# Fitting a nanobody to a YgiT-type zinc finger

How does a binder grip a small protein whose surface mixes greasy side chains, charged groups and exposed backbone? Covering hydrocarbon is usually favorable, but each polar group taken out of water needs a new partner, and both demands must be met in very little space. Our target is a YgiT-type zinc finger domain protein from the Terrabacteria group, and our binder is a nanobody. All structures here are predicted, and every verdict on binding is computed from them rather than measured.

The target sequence: MFRCQKCKKWLKNITTETDVVYDGTIYHATNVPAKICPECGKITIYEIIQERIVQYATQRNVKNIDYAECENEEASASQLIL

The starting nanobody: QVQLVESGGGLVQPGGSLRLSCAASGFSIRMATVGWYRQAPGKQRELVARFHNYLPPTYADSVKGRFTISGDNAKNTVYLQMNSLKPEDTAVYYCNAEKFNPFSDDDSDNYWGQGTQVTVSS

Modelled complex:
């Protein structure tokens, strides 16, 4: 998905911050990858990213995460196992 | 409930300044597109300026260089600073917010304020 469905403009990559509610708890994430339409301003955060926000926050038992740092930590941990 | 409350309108002499505020409640402006529109009597409503946290602001040619739009996420408020006002700026100014759900492909929601009168007159 590389173009806005409504505006037909090419989507741009951004990082944003957002809240996600899971099981009654609000989690806050920074440096979250998202897409934006430069014409209408629609921001989309893909479902897999939403799931990872909750996963990273609950695994660390915190309510605030830096998504990019969590990704780096996970990649480093996987590399050590392999 | 979602509300947009405009304030800061009034009567001013040509060359004067006003600062309009659009205070949002019931949603966050962080991912919204918030715009100021104006409508003079007998004319169609026209876009004046548009704010988005992740895009450059846009302005109507008639106000470029005189008006500045800005946002304060902590106060959930968008401002329109209007300098060097002219009689042709006389209109009712409306705040509009277009809100998207970033977790869904659903249609956007649009909200309008009730408007605030700006009158530029000797």
């Amino acid at each position: 998905m590389f173009r806005c469905q409504k505006c037909k403009k090419w989507l741009k990559n951004i990082t944003t911050e957002t809240d996600v509610v899971y099981d009654g708890t609000i989690y806050h994430a920074t440096n979250v990858p998202a897409k934006i339409c430069p014409e209408c301003g629609k921001i989309t955060i893909y479902e897999i990213i939403q799931e990872r926000i909750v996963q990273y926050a609950t695994q660390r038992n915190v309510k605030n995460i830096d998504y990019a740092e969590c990704e780096n930590e996970e990649a480093s941990a996987s590399q050590l196992i392999l | 409930q979602v509300q947009l409350v405009e304030s800061g309108g009034g009567l001013v002499q040509p060359g004067g300044s006003l600062r309009l505020s659009c205070a949002a409640s019931g949603f966050s402006i962080r991912m919204a597109t918030v715009g100021w529109y104006r409508q003079a009597p007998g004319k169609q409503r026209e876009l004046v300026a548009r704010f988005h946290n992740y895009l450059p602001p846009t302005y109507a040619d008639s106000v470029k260089g005189r008006f500045t739009i800005s946002g304060d996420n902590a106060k959930n408020t968008v401002y329109l600073q209007m300098n060097s006002l002219k009689p042709e700026d006389t209109a009712v100014y409306y705040c509009n917010a277009e809100k998207f759900n970033p977790f869904s492909d659903d249609d956007s929601d649009n909200y309008w304020g009730q408007g605030t009168q700006v009158t530029v007159s000797s």

We number sequentially along each chain, without an antibody numbering scheme. Edits always belong to the nanobody, whose binding loops are CDR1, CDR2 and CDR3. Each design is made from, and compared with, the best so far, which we call the parent sequence.

## 1. L55→I + P102→Y

L55→I + P102→Y is predicted to impair binding severely. In the parent sequence, L55 of CDR2 rests against target I36 and P38. P102 of CDR3 lies on target I43 and I45, and its backbone hydrogen-bonds to that of I45. The variant has no reliable placement, so we cannot read its contacts. Trading a compact, rigid proline for tyrosine may disturb the backbone pairing, though isoleucine could also be responsible.

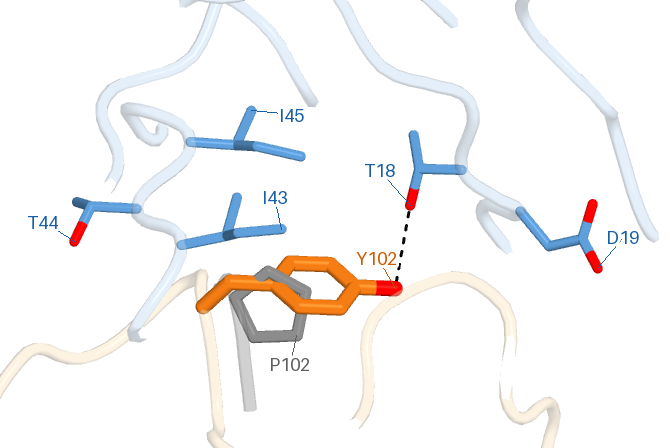
P102→Y near target I43, T44 and I45, with the old side chain in gray, the new one in orange and target residues in blue. The close-ups each come from a single predicted structure, whose polar contacts are dashed; the text follows the consensus of the predictions, so the two can differ.

## 2. Y54→S + F100→H

With Y54→S + F100→H, predicted binding is greatly reduced. Y54 of CDR2 covers target I14, T16 and I43 and hydrogen-bonds to T16, while F100 of CDR3 lies over target C40, G41 and K42. Both replacements offer less nonpolar surface, which may explain why the complex becomes uncertain.

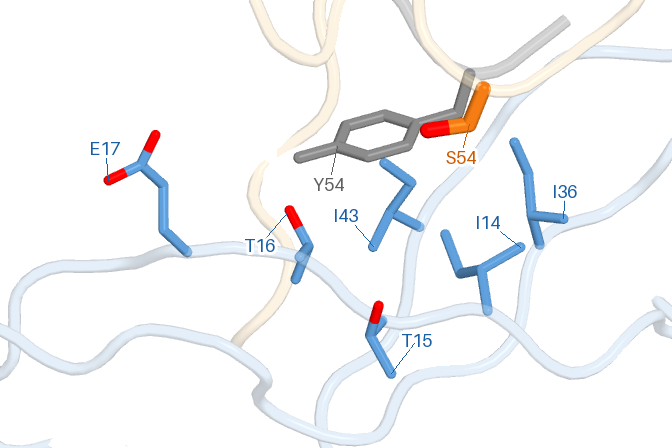
Y54→S beside target I14, T16 and I43.

## 3. L55→V + S104→G

The pair L55→V + S104→G is predicted to impair binding sharply, and no dependable arrangement emerges. Valine has less reach than leucine toward target I36 and P38. S104 in CDR3 bonds to target K42 through backbone, which glycine retains, but glycine's flexibility could loosen the loop.

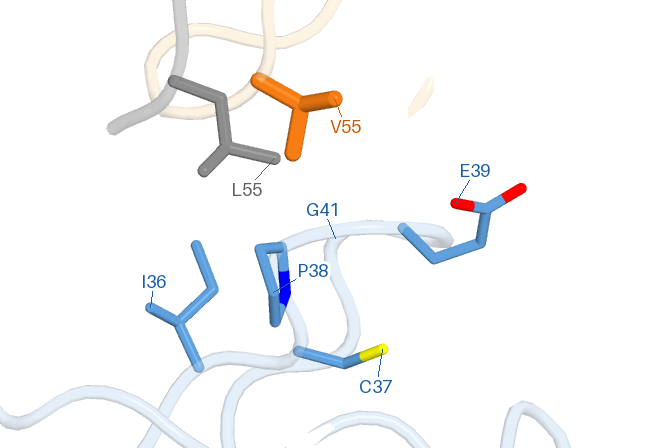
L55→V with target I36, P38 and G41.

## 4. Y54→R + S108→Y

For Y54→R + S108→Y, predicted binding is much reduced. Arginine puts a flexible, charged chain where a ring meets target I14 and I43. Since S108 in CDR3 has no lasting contact with the target, position 54 is the likelier cause, but the model is too uncertain to show it.

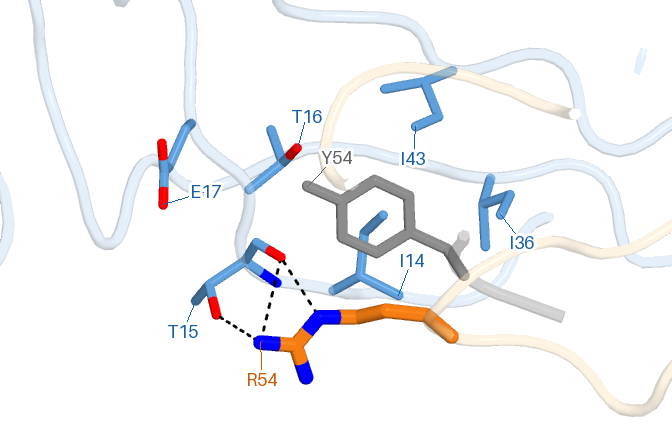
Y54→R among target I14, T16, I36 and I43.

## 5. Y54→K + F103→N

Y54→K + F103→N is predicted to impair binding. Lysine still touches target I14 and T16, but exchanges I43 for I36 and hydrogen-bonds to the T15 backbone instead of T16. In CDR3, F103 spans target T18, V20, I45 and Q50, whereas asparagine touches and hydrogen-bonds to Q50 alone. Nanobody R30 also loses its packing against target E17. The new hydrogen bonds apparently do not repay the lost nonpolar coverage.

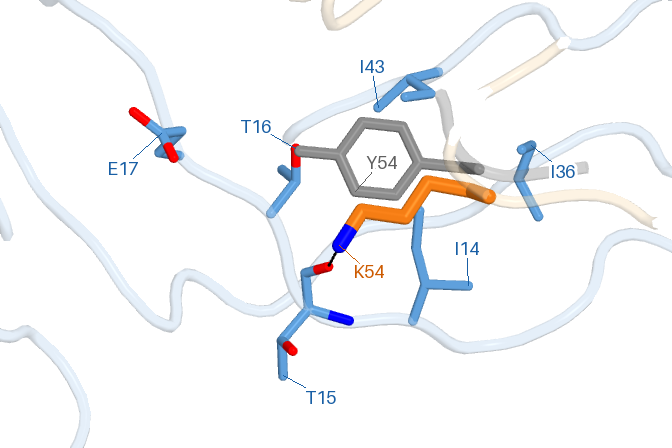
Y54→K near target I14, T15, T16 and I36.

## 6. R50→N + F103→V

Predicted binding is heavily reduced by R50→N + F103→V, and the nanobody's position becomes unclear. R50 in CDR2 has no persistent target partner, although it could support the loops. Valine is hydrophobic, but probably too short to span target T18, V20, I45 and Q50 as phenylalanine does.

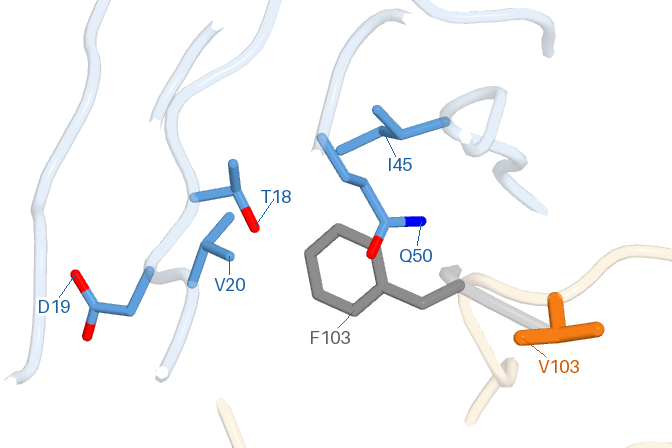
F103→V facing target T18, V20, I45 and Q50.

## 7. R50→L + L55→P

Together, R50→L + L55→P are predicted to impair binding. Proline shortens the side chain that meets target I36 and P38 and constrains the CDR2 backbone, while leucine removes a charge at position 50. Without a trustworthy model of the complex, either remains a possible cause.

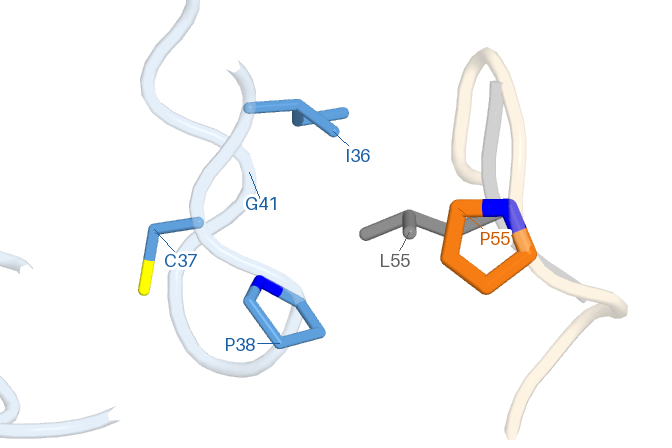
L55→P, laid onto the parent sequence's pose, beside target I36 and P38.

## 8. Y54→R + E98→I

With Y54→R + E98→I, predicted binding is reduced. E98 in CDR3 only grazes target K6, so the more obvious change is the loss of tyrosine over target I14, T16 and I43. The placement is again unreliable, but arginine at 54 has now accompanied a decline alongside different partner edits.

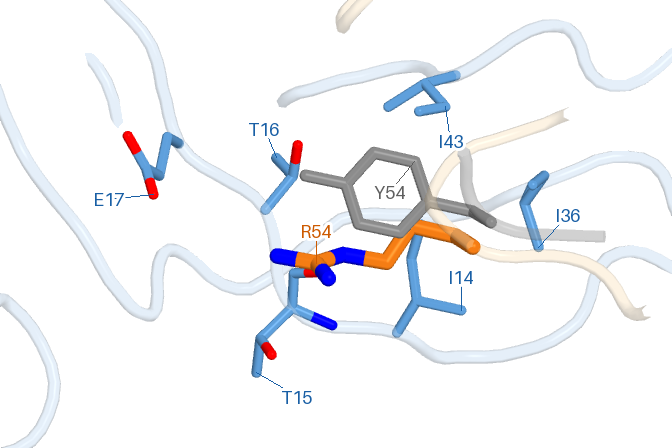
Y54→R with target I14, T16 and I43.

## 9. M31→F + F100→W

M31→F + F100→W is predicted to improve binding. In CDR1, methionine touches target I43, and phenylalanine keeps that contact while extending to T16. Tryptophan covers the same target C40, G41 and K42 as F100, and nanobody D105 gains a backbone hydrogen bond to K42. Broader rings plausibly fill the interface better, though we cannot divide the credit. Both edits enter the parent sequence.

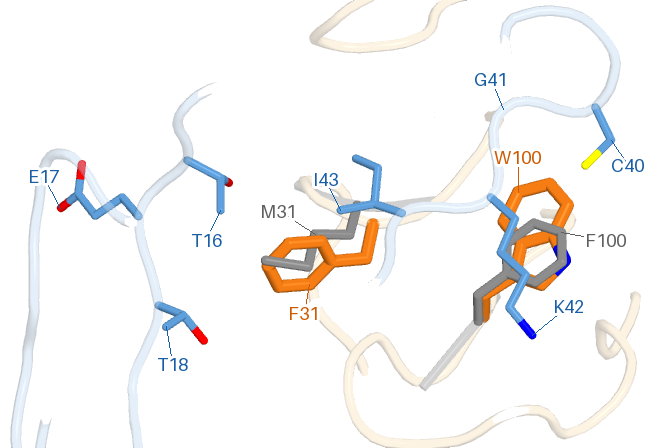
M31→F + F100→W around target T16, C40, G41, K42 and I43.

## 10. N101→D + D109→E

Predicted binding is improved by N101→D + D109→E, both in CDR3. N101 brushes target I43, but aspartate has no sustained contact, and neither does either residue at 109. Nanobody H52 even loses its contact with target I43, as does W100 with C40. The contacts do not explain this gain. We carry both edits forward.

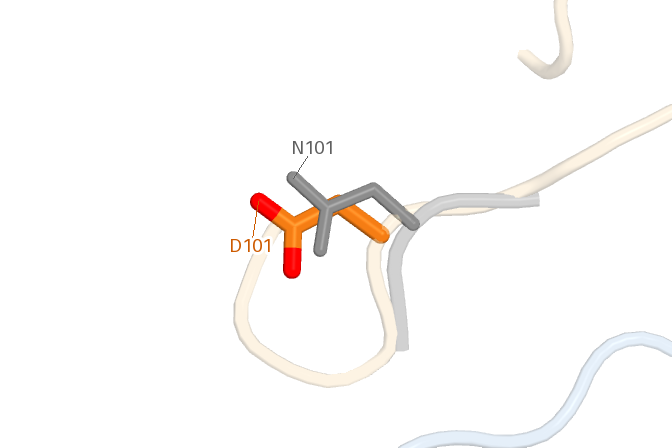
N101→D, with no target residue close enough to be drawn.

## 11. R30→K + F103→T

R30→K + F103→T is predicted to impair binding. In CDR1, lysine preserves arginine's salt bridge to target E17 but not its close packing. Threonine keeps target Q50, adding a backbone hydrogen bond, while giving up V20 and I45. Elsewhere, nanobody F31 loses target T16 and T18, although T33 and R50 gain hydrogen bonds to the target backbone and P102 regains I43. As in design 5, added polar contacts seem a poor trade for the ring.

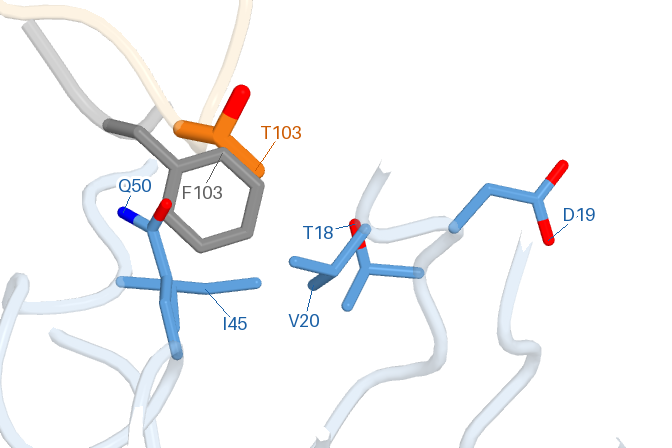
F103→T near target V20, I45 and Q50.

## 12. L55→V + D105→T

When we make L55→V + D105→T, predicted binding is reduced. Valine keeps target P38 but touches G41 in place of I36. In CDR3, threonine loses aspartate's glancing contacts with target Q5 and K42, and nanobody Y54 no longer rests against target T16. Leucine's reach to I36 may matter, as may the negative charge near K42.

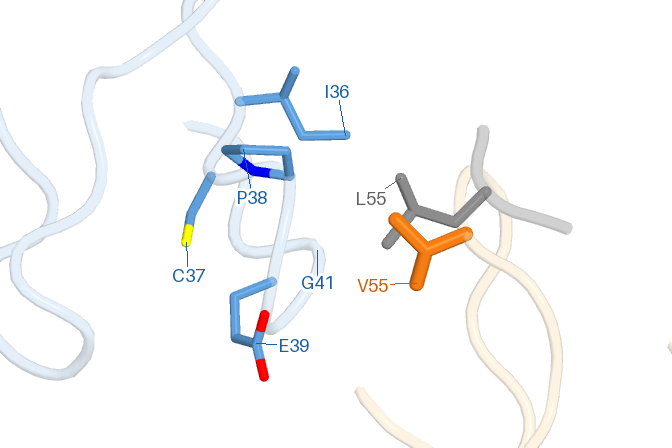
L55→V beside target I36, P38 and G41.

## 13. Y54→F + L55→I

The edits Y54→F + L55→I are predicted to impair binding strongly. Phenylalanine keeps tyrosine's contacts with target I14, T16, I36 and I43, but lacks the hydroxyl and loses the hydrogen bond to T16. Isoleucine leaves target I36 and P38 for G41, while nanobody F31 picks up target I45. These edits look conservative, yet the result suggests that the hydroxyl, leucine's branching pattern, or both are important.

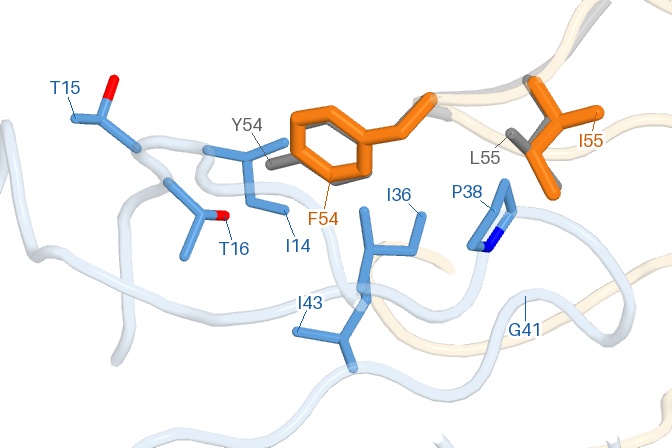
Y54→F + L55→I with target I14, T16, I36, P38 and G41.

## 14. S28→T + W100→R

With S28→T + W100→R, predicted binding is improved. Position 28 in CDR1 stays clear of steady contact either way. Tryptophan lies against target G41 and K42, whereas arginine keeps G41 and hydrogen-bonds to the C40 backbone. Nanobody H52 and P102 gain contact with target I43, and F103 with T18, while F31 loses T18 and D106 loses a backbone bond to K42. Arginine's hydrogen-bond donors plausibly suit an exposed backbone carbonyl, though its effect is not isolated. Both edits join the parent sequence.

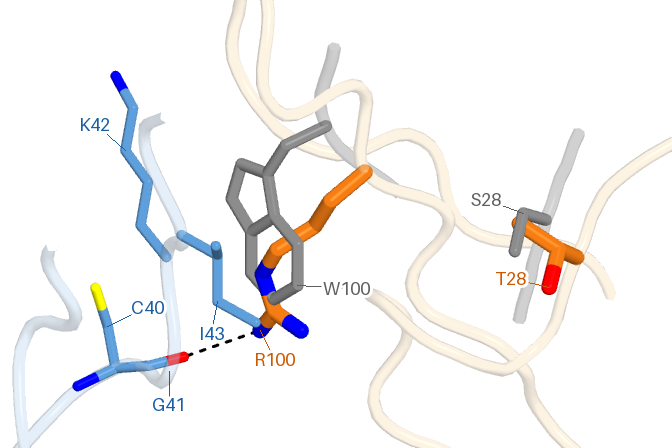
S28→T + W100→R, with target C40, G41, K42 and I43 drawn.

## 15. H52→T + P102→Y

H52→T + P102→Y is predicted to impair binding drastically, leaving no credible placement. H52 in CDR2 touches target G41 and I43 and hydrogen-bonds to the G41 backbone, which threonine may be too short to reach. Tyrosine again replaces the proline paired with target I45. The echo of design 1 casts suspicion on P102→Y without isolating it.

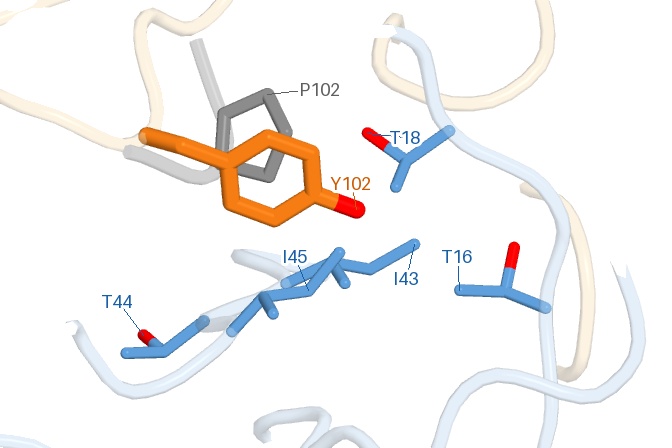
P102→Y near target I43, T44 and I45.

## 16. F31→M + Y54→L

Predicted binding is markedly reduced with F31→M + Y54→L. Both edits remove rings that cover target T16 and I43, and leucine cannot supply tyrosine's hydrogen bond to T16. The new contacts are uncertain, but hydrophobic character alone seems insufficient here.

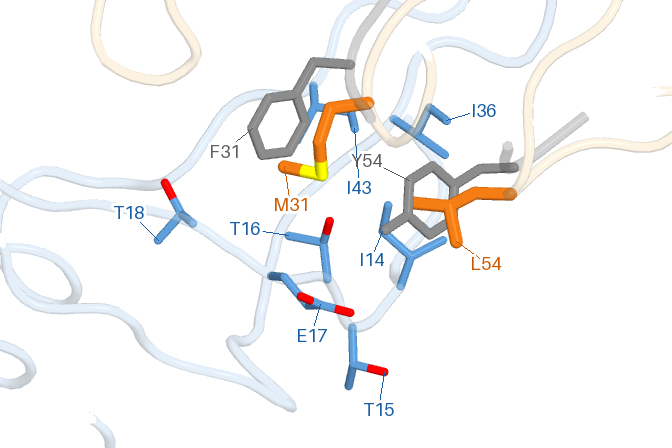
F31→M + Y54→L around target I14, T16 and I43.

## What this target wants

The best overall is design 14, which carries S28→T + M31→F + F100→R + N101→D + D109→E. Its interface is modelled with confidence, and its predicted binding is greatly improved over the start.

The final sequence: QVQLVESGGGLVQPGGSLRLSCAASGFTIRFATVGWYRQAPGKQRELVARFHNYLPPTYADSVKGRFTISGDNAKNTVYLQMNSLKPEDTAVYYCNAEKRDPFSDDDSENYWGQGTQVTVSS

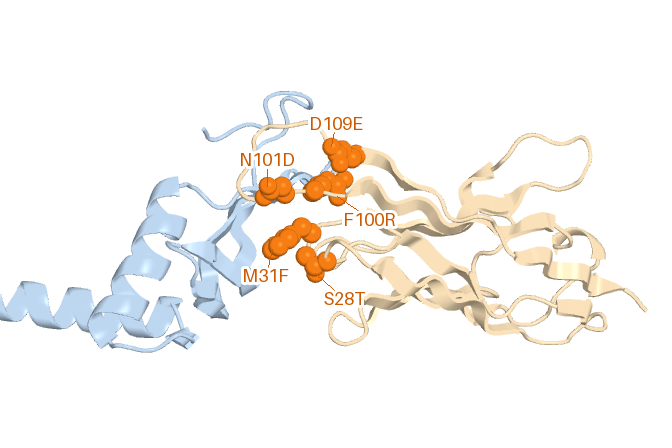
The whole final complex, with the target in pale blue, the nanobody in pale orange and side chains that differ from the start as orange spheres.

The predictions favor broad coverage of the target's strands. That means phenylalanine at nanobody position 31 over target T16 and I43, and at 103 across T18, V20, I45 and Q50. At 54 they favor tyrosine, whose ring covers target I14 and I43 and whose hydroxyl can bond to T16. At 55 they favor leucine, reaching target I36 and P38.

They also favor partners for the target's backbone: nanobody H52 for G41, P102 for I45, and R100 for C40. Position 100 has some latitude, since tryptophan and arginine each appear in a design with improved predicted binding. Nanobody D105 adds a backbone hydrogen bond to target K42, while R30 and D107 form salt bridges with target E17 and K6.

The predictions argue against smaller residues at 103, isoleucine, valine or proline at 55, bulky tyrosine at 102, and every replacement tried at 54. Because all edits come in pairs, these preferences are inferences. The recurring one is to preserve close-fitting nonpolar coverage, and to add hydrogen bonds where they do not cost that fit.